Q: What surface does this minibinder cover on its target, a nucleoside-diphosphate sugar epimerase from Bacillota?

The target sequence is MSMPKIPEENFRPTKDEVVIDLLKSIAMEENAIAHLLHAEAEKIQAFAGHHHSISGEPSHADIIKLSSQVSKLLDVIVMKEWLLLRKLENVMELHDSGHDCDYCDGEE

The starting binder, 93 residues long, is KKEEERRRRRRRERELLIEVIKLLLKKLIDVIIIIILALPILVELAEEDDDDDDEDEEEKAEKAKKQLKKNMIMIIFMFKRVRNLLKKVRKKR

Predicted starting complex, target first:
């Protein structure tokens, strides 16, 4: 009850830690992708184990269904990785350009 | 004092940059592996399977194959860019 809403709507990172905060955000998103990839690998393994131990070969419809699901998920993952790469490049430019961030040059 | 604090922050940033770049590189490799595992299955289905049984299923397999090939090309491109980023960060002292 004590933390019921999004406390970060007015989030304002300190000028000194914007790069670090952005990098942590990217790492969190990469961890989410790792969970998706793990779930995908488990799905493939379950498919192979299930058909192997029961009667033999998967049906063509089962293979197509699995392959379509894998393809759709990989589309999302690839797009997300692309966005994270772009974000990382922007963060690196921020790191390179400012020992002092531009909006805090009065101290730095 | 201020200069020393800036240097510590910049070193922290550089270390975290390297770690995040490595994490991204690892994930791109993982995606490549999954695509390599999935692509032969789709190629087999698109080439051989039932030309006449169900046009809808063959079309789905071909579409999925094309999507995976596009994703592989994109992943390889991203891999090269990430590797270049890592080289760039490591060159800075």

A: It covers a long helical face, where the target's nonpolar I20, L23, L37, I64, V78, W82, L85 and M92 lie among acidic residues such as D16, E30, E81 and E89. The binder lays two helices along it. All structures and outcomes here are computed rather than measured, so experiments could disagree.

Q: What would you expect from the binder mutations L24→Q and Q67→S?

A: Expect much weaker binding, according to the prediction. On the binder's first helix, L24 rests against target L85, whereas glutamine lies by the target's polar E30 and N31. On the second helix, serine at 67 trades a hydrogen bond to target D75 for one to S71. The whole binder shifts, and either mutation could be responsible. Neither is kept.

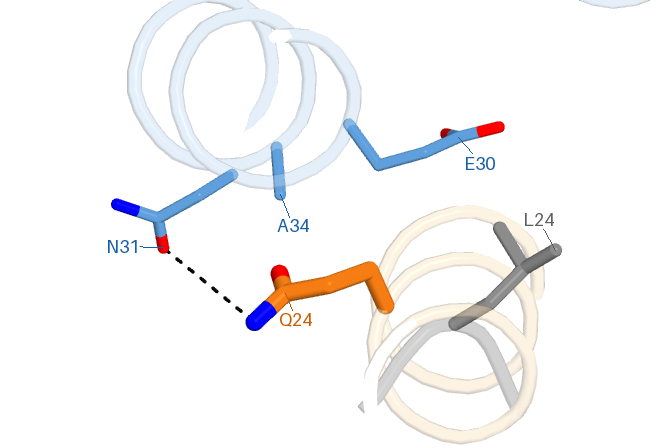
L24→Q is shown near target E30, N31 and A34, with the old side chain gray, the new one orange and target residues blue. In every panel, a dashed line is a polar contact in that particular model; the description keeps to bonds found in a majority of the models.

Q: What happens to binding if we go with K27→R and V31→I?

A: It is predicted to improve. Both sit midway along the first helix. Arginine keeps lysine's contacts with target E30 and A34 and adds I33, while isoleucine holds on to target L37 and also reaches I77. The larger side chains plausibly fill this stretch better, although binder I21 loses target L88. This becomes the best design so far, and both mutations carry forward.

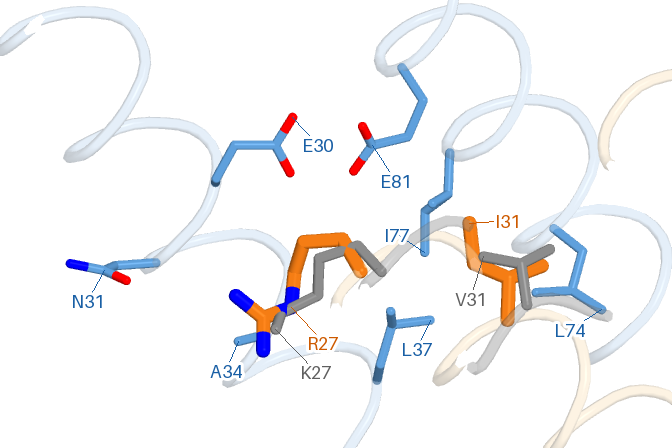
K27→R and V31→I are shown with target E30, A34, L37 and I77.

Q: If L24→Q and A61→V were made, would binding suffer?

A: Yes, predicted binding suffers badly. Beforehand, binder L24 meets target L85, and binder A61, on the second helix, grazes target I64. The variant cannot be placed reliably on the target, so there are no new contacts to interpret. Suspicion falls on the recurring glutamine, and the pair is dropped.

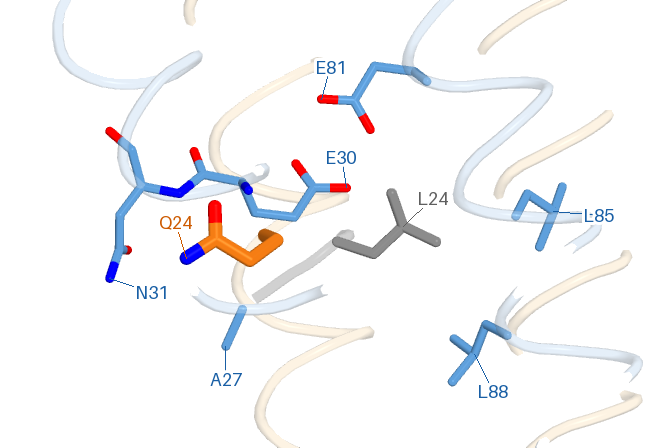
L24→Q is shown with target E30, N31, L85 and L88.

Q: What's the verdict on R9→M and L45→V?

A: Neutral, with modelled binding about the same. These lie at opposite ends of the first helix. Methionine still touches target D16 but cannot form arginine's salt bridge, and valine covers the same target H60, I63 and I64 as leucine. The salt bridge looks dispensable, but the best design so far stands.

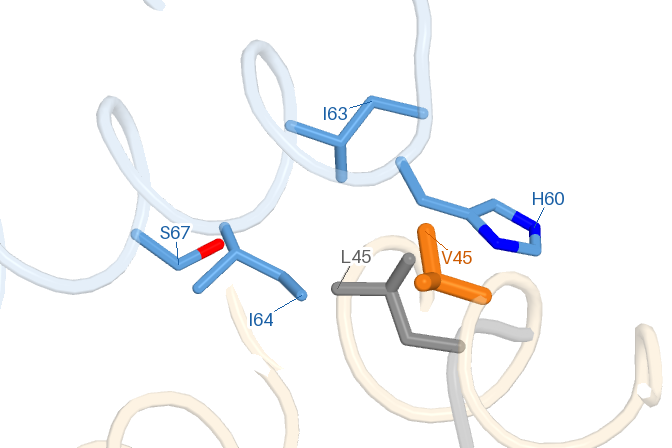
L45→V is shown with target H60, I63 and I64.

Q: Any binding penalty from R9→T, L16→A, L45→F and K88→W?

A: Yes, a predicted penalty. Along the first helix, position 9 lets go of target D16, position 16 of target I20 and L23, and position 45 of the patch around target I63. On the second, tryptophan only brushes target D96 where lysine lay against M92. Alanine may be too small or phenylalanine too bulky, but the binder also moves, which obscures the cause. None is kept.

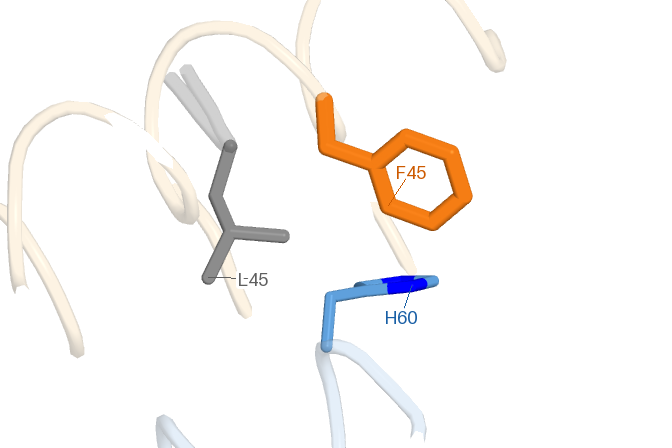
L45→F is shown with target H60.

Q: What would you expect from L24→Q with K92→Q?

A: Weaker binding is expected. Glutamine at 24 again leaves target L85 for E30 and N31, this time hydrogen bonding to N31. The binder shifts, and its R9 loses target D16. Position 92, near the binder's end, skims target D96 either way, so the polar residue at 24 is the likelier cause. The variant is set aside.

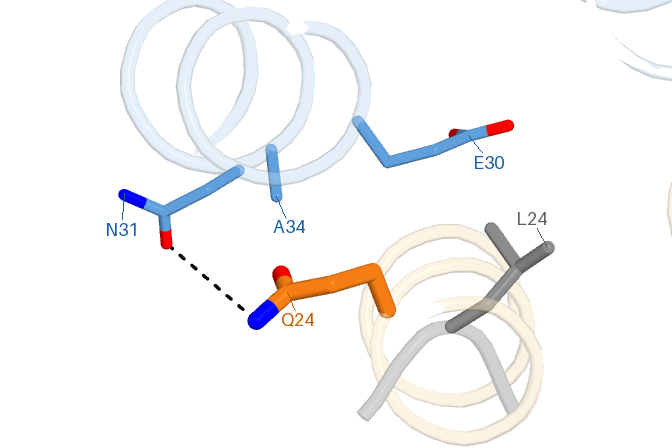
L24→Q is shown beside target E30, N31 and A34.

Q: What happens with L28→Y, P40→G, E57→Q and M74→F?

A: Computed binding improves. Tyrosine settles against target E81, which leucine hardly reached. Glutamine at 57, early in the second helix, adds target A61 to its contact with I64. Phenylalanine covers target V78 and W82 just as methionine did. Position 40 has no lasting contact either way, though removing proline might relieve strain in the first helix. The credit cannot be divided, and all four carry forward in the new best design so far.

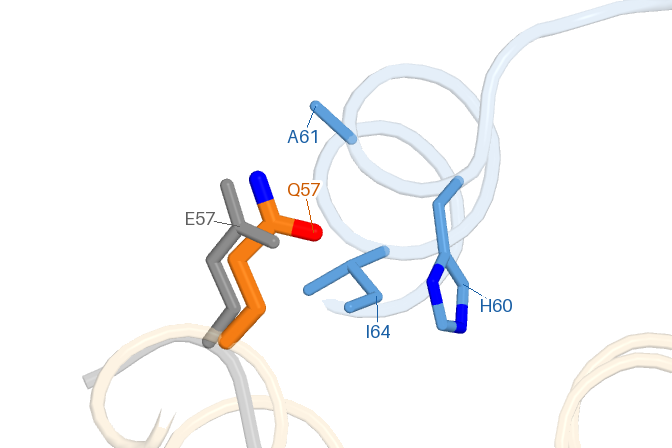
E57→Q is shown with target H60, A61 and I64.

Q: Would binding suffer with A64→T and L68→S?

A: No, it is predicted to hold steady. Both second-helix positions face a serine-rich part of the target. Threonine sits more firmly against target S67 than alanine did, while serine at 68 loosens leucine's contact with target S71. The effects may cancel or both be small, and neither mutation is adopted.

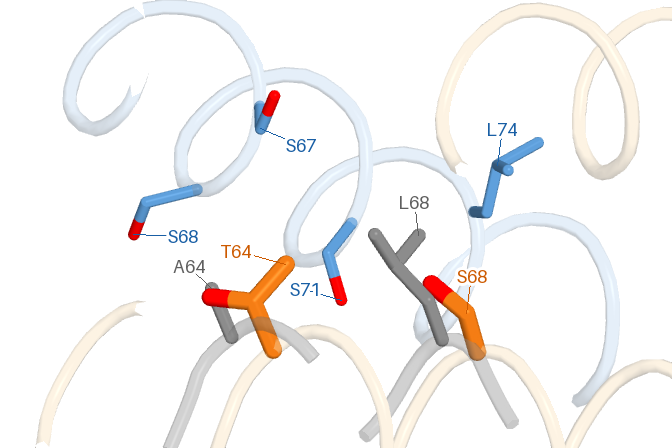
A64→T and L68→S are shown with target S67, S68 and S71.

Q: What's the verdict on R10→K, R27→K, Y28→N and L37→W?

A: Strongly unfavourable, with far weaker predicted binding. Position 10 loses its hydrogen bond to the backbone of target H95 and moves to I20. Position 27 gives up the target stretch from E30 to L37, and binder position 37 leaves target I44. Asparagine at 28 hydrogen bonds to target E30 and E81, but in a displaced binder. With so much of the first helix disturbed, no single cause emerges, and nothing is kept.

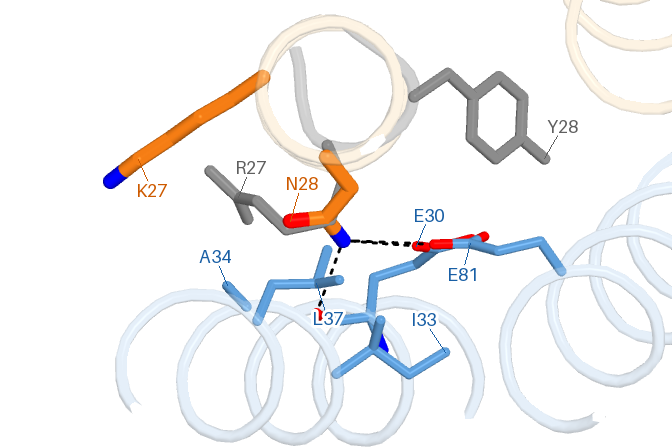
Y28→N and R27→K are shown with target E30, A34, L37 and E81.

Q: Any penalty from E3→N and D30→E?

A: None is predicted, and no bonus either. Position 3, at the start of the first helix, has no stable contact in either form. The longer acid at binder position 30 grazes target A34 as well as L37. Both positions seem peripheral, and the best design so far stays.

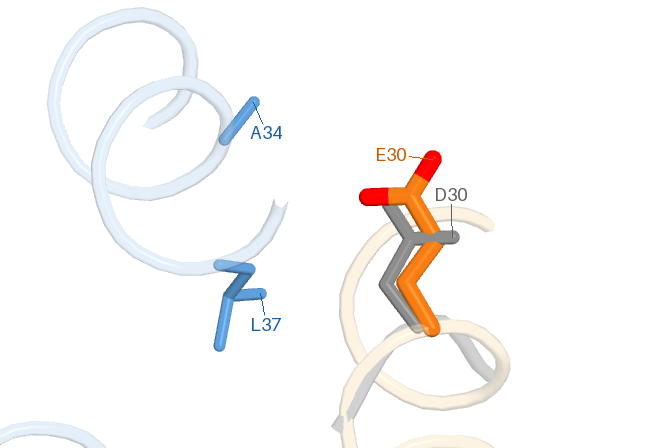
Binder D30→E is shown with target A34 and L37.

Q: What would you expect from R9→M, L45→V, D54→N and K60→Q?

A: Roughly unchanged binding is the prediction. Methionine again gives up the salt bridge to target D16, and valine preserves leucine's contacts. Binder residue 54 lies in the loop and does not engage the target. Glutamine at 60 draws closer to target I64 and S68, without a net gain, so these are left behind.

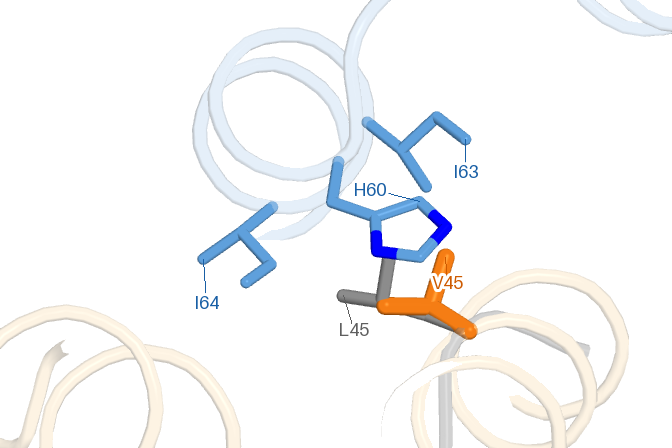
L45→V is shown beside target H60, I63 and I64.

Q: What happens if we go with E13→Q and L85→N?

A: Nothing really, as modelled. Glutamine at 13 keeps target V19, I20 and H95 and adds hydrogen bonding to D16, since an amide can donate where glutamate cannot. Asparagine at binder position 85 stays against target M92 and hydrogen bonds to E89, which leucine simply touched. Such bonds may only replace those made with water. Neither mutation is retained.

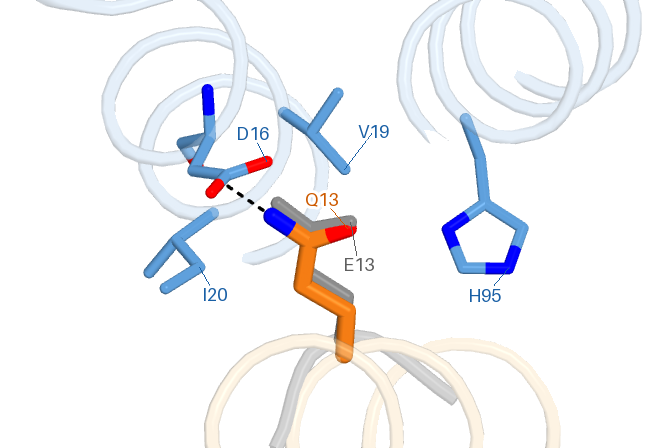
E13→Q is shown with target D16, V19, I20 and H95.

Q: If R27→S, I41→M, F74→D and F77→V were made, would binding suffer?

A: No, it holds steady in the prediction. Serine hydrogen bonds to target E30 but lacks arginine's reach across I33, A34 and L37. Position 41 exchanges target I63 for I44, A48 and L66, so flexible methionine may compensate. Aspartate at 74 and valine at 77 both still meet target W82, suggesting that neither aromatic ring is essential. Binder L24 also slips off target L85. The best design so far is unchanged.

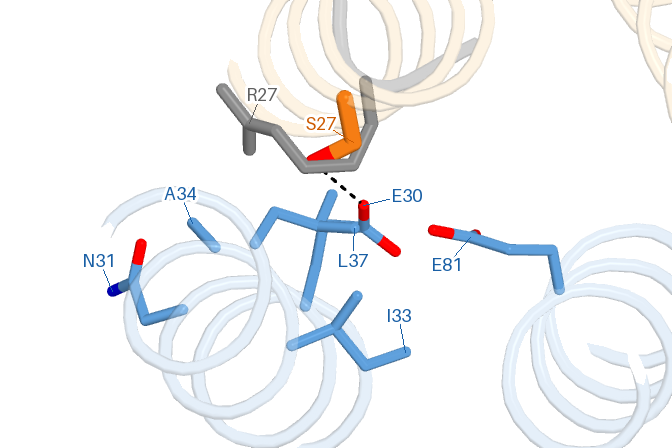
R27→S is shown with target E30, I33, A34 and L37.

Q: What's the verdict on D30→Y, E58→Y, L68→A and F74→L?

A: Unfavourable, with weaker computed binding. Leucine at 74 keeps target V78 but loses W82, which methionine, phenylalanine and aspartate all reach. Alanine at 68 nearly loses target S71, and binder I41 leaves target I63. Tyrosine at 30 gains a firmer contact with target L37, while position 58 remains unengaged. Losing W82 is a plausible but unproven cause, and the variant is dropped.

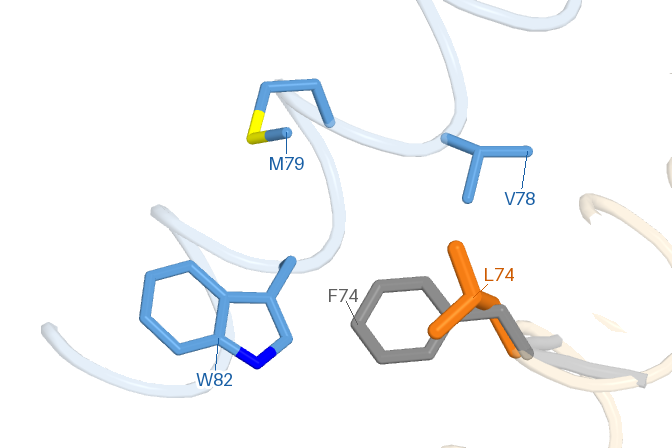
F74→L is shown with target V78, M79 and W82.

Q: Any binding penalty from L24→Q and L85→N?

A: Yes, a large one is predicted. Binder L24 had been against target E30 and L85, and binder L85 against target E89 and M92, but the variant has no dependable bound arrangement. Since L85→N is tolerated alongside E13→Q, the glutamine at 24 is again the probable cause. Neither carries forward.

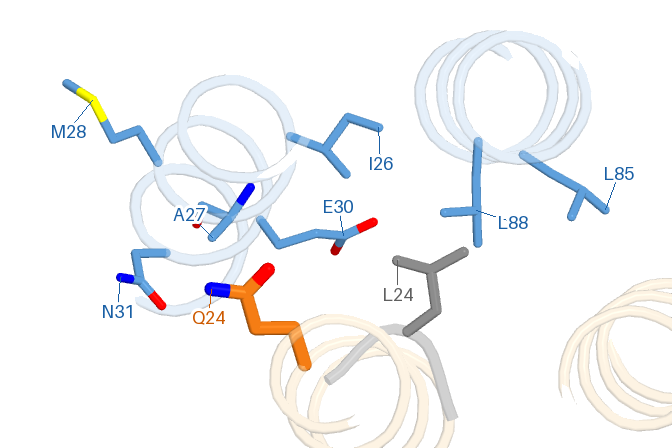
L24→Q is shown with target I26, E30, L85 and L88.

Q: What would you expect from R10→H, L17→Y, A61→W and V89→D?

A: Expect weaker binding, going by the prediction. Histidine loses arginine's hold on target H95 and H99. Tyrosine keeps target M92 but swaps L23 for L88, and tryptophan makes less contact with target I64 than alanine did. Aspartate at 89 leaves target M92, perhaps because a charge suits that nonpolar side chain poorly. Any of these could contribute, and none is kept.

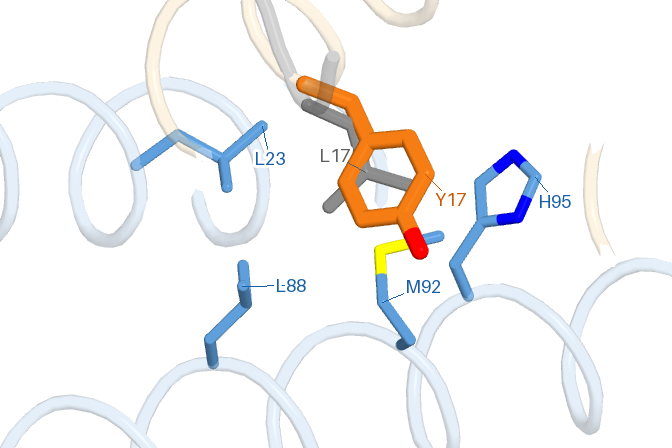
L17→Y is shown with target L23, L88, M92 and H95.

Q: What happens with R10→E, I31→T, I35→V and V82→I?

A: Predicted binding gets weaker. Glutamate stays by target H99 but loses the backbone hydrogen bond to H95. Smaller, polar threonine only skims the target's L37 and I77 patch, and valine at 35 retreats from target L74. Position 82 keeps target L85. Thinner packing in the middle may matter, as may the lost hydrogen bond. The variant is not adopted.

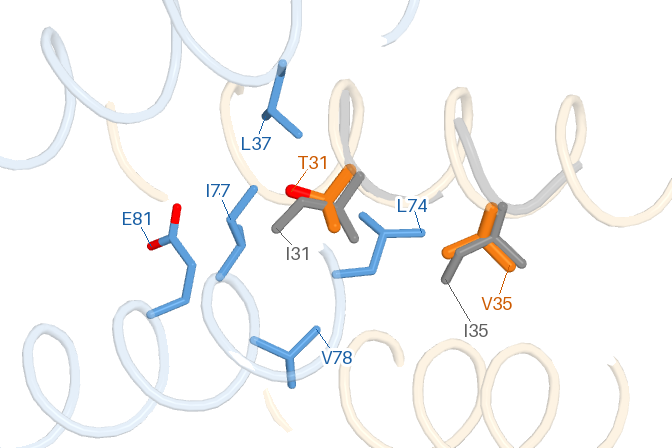
I31→T and I35→V are shown with target L37, L74, I77 and V78.

Q: Would binding suffer with R12→Y, L24→M, L45→V and D50→A?

A: No, it is expected to hold steady. Methionine at 24 keeps target E30 and L85 and extends to I26, L84 and L88, consistent with a site that accepts nonpolar side chains. Position 12 keeps target I20, valine at 45 keeps its patch, and loop position 50 sheds only a faint contact with target H60. The best design so far remains.

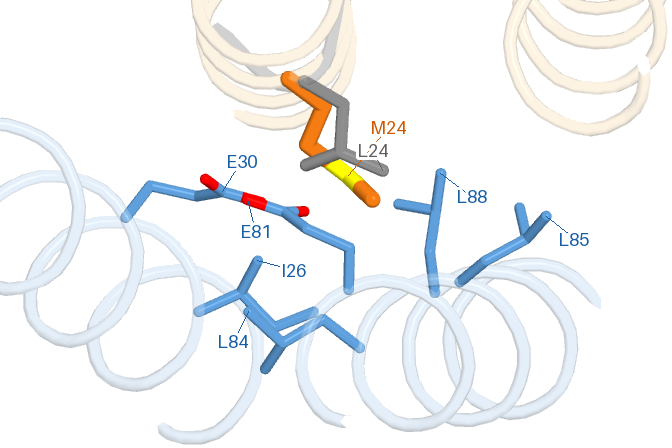
L24→M is shown with target I26, E30, L84, L85 and L88.

Q: Which design comes out best overall?

A: The one carrying K27→R, V31→I, L28→Y, P40→G, E57→Q and M74→F. It is predicted to bind far better than the start, with a confidently modelled interface.

Its sequence is KKEEERRRRRRRERELLIEVIKLLLKRYIDIIIIIILALGILVELAEEDDDDDDEDQEEKAEKAKKQLKKNMIFIIFMFKRVRNLLKKVRKKR

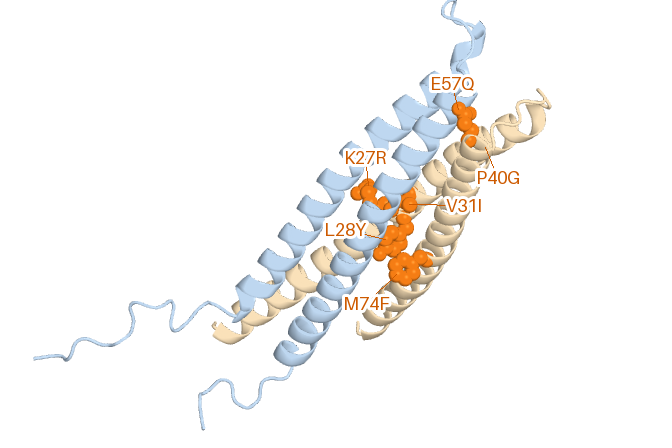
The whole final complex is shown with the target pale blue, the binder pale orange and side chains that differ from the start as orange spheres.

Q: What does this target want from a binder?

A: The predictions favour a long nonpolar stripe on the first helix: binder L16, L17 and V20 around target L23, binder I31, I34 and I35 over target L37, L74 and I77, and leucine or valine at 45. Position 24 gives the clearest lesson. Leucine or methionine serves, while every variant with glutamine there fares worse.

In the middle, they favour the larger R27, Y28 and I31, though these arrive in groups and serine at 27 is tolerated in one combination. On the second helix, they favour Q57 by target A61 and I64, a side chain at 74 that reaches target W82, and nonpolar M78, V82 and V89 along target L85 and M92.

Binder R10, bonded to the backbone of target H95, seems worth keeping, since all its replacements occur in poorer variants, albeit never alone. Avoid glutamine at 24, be wary of shrinking the stripe at 16, 31 or 35, and do not assume that extra hydrogen bonds will improve predicted binding.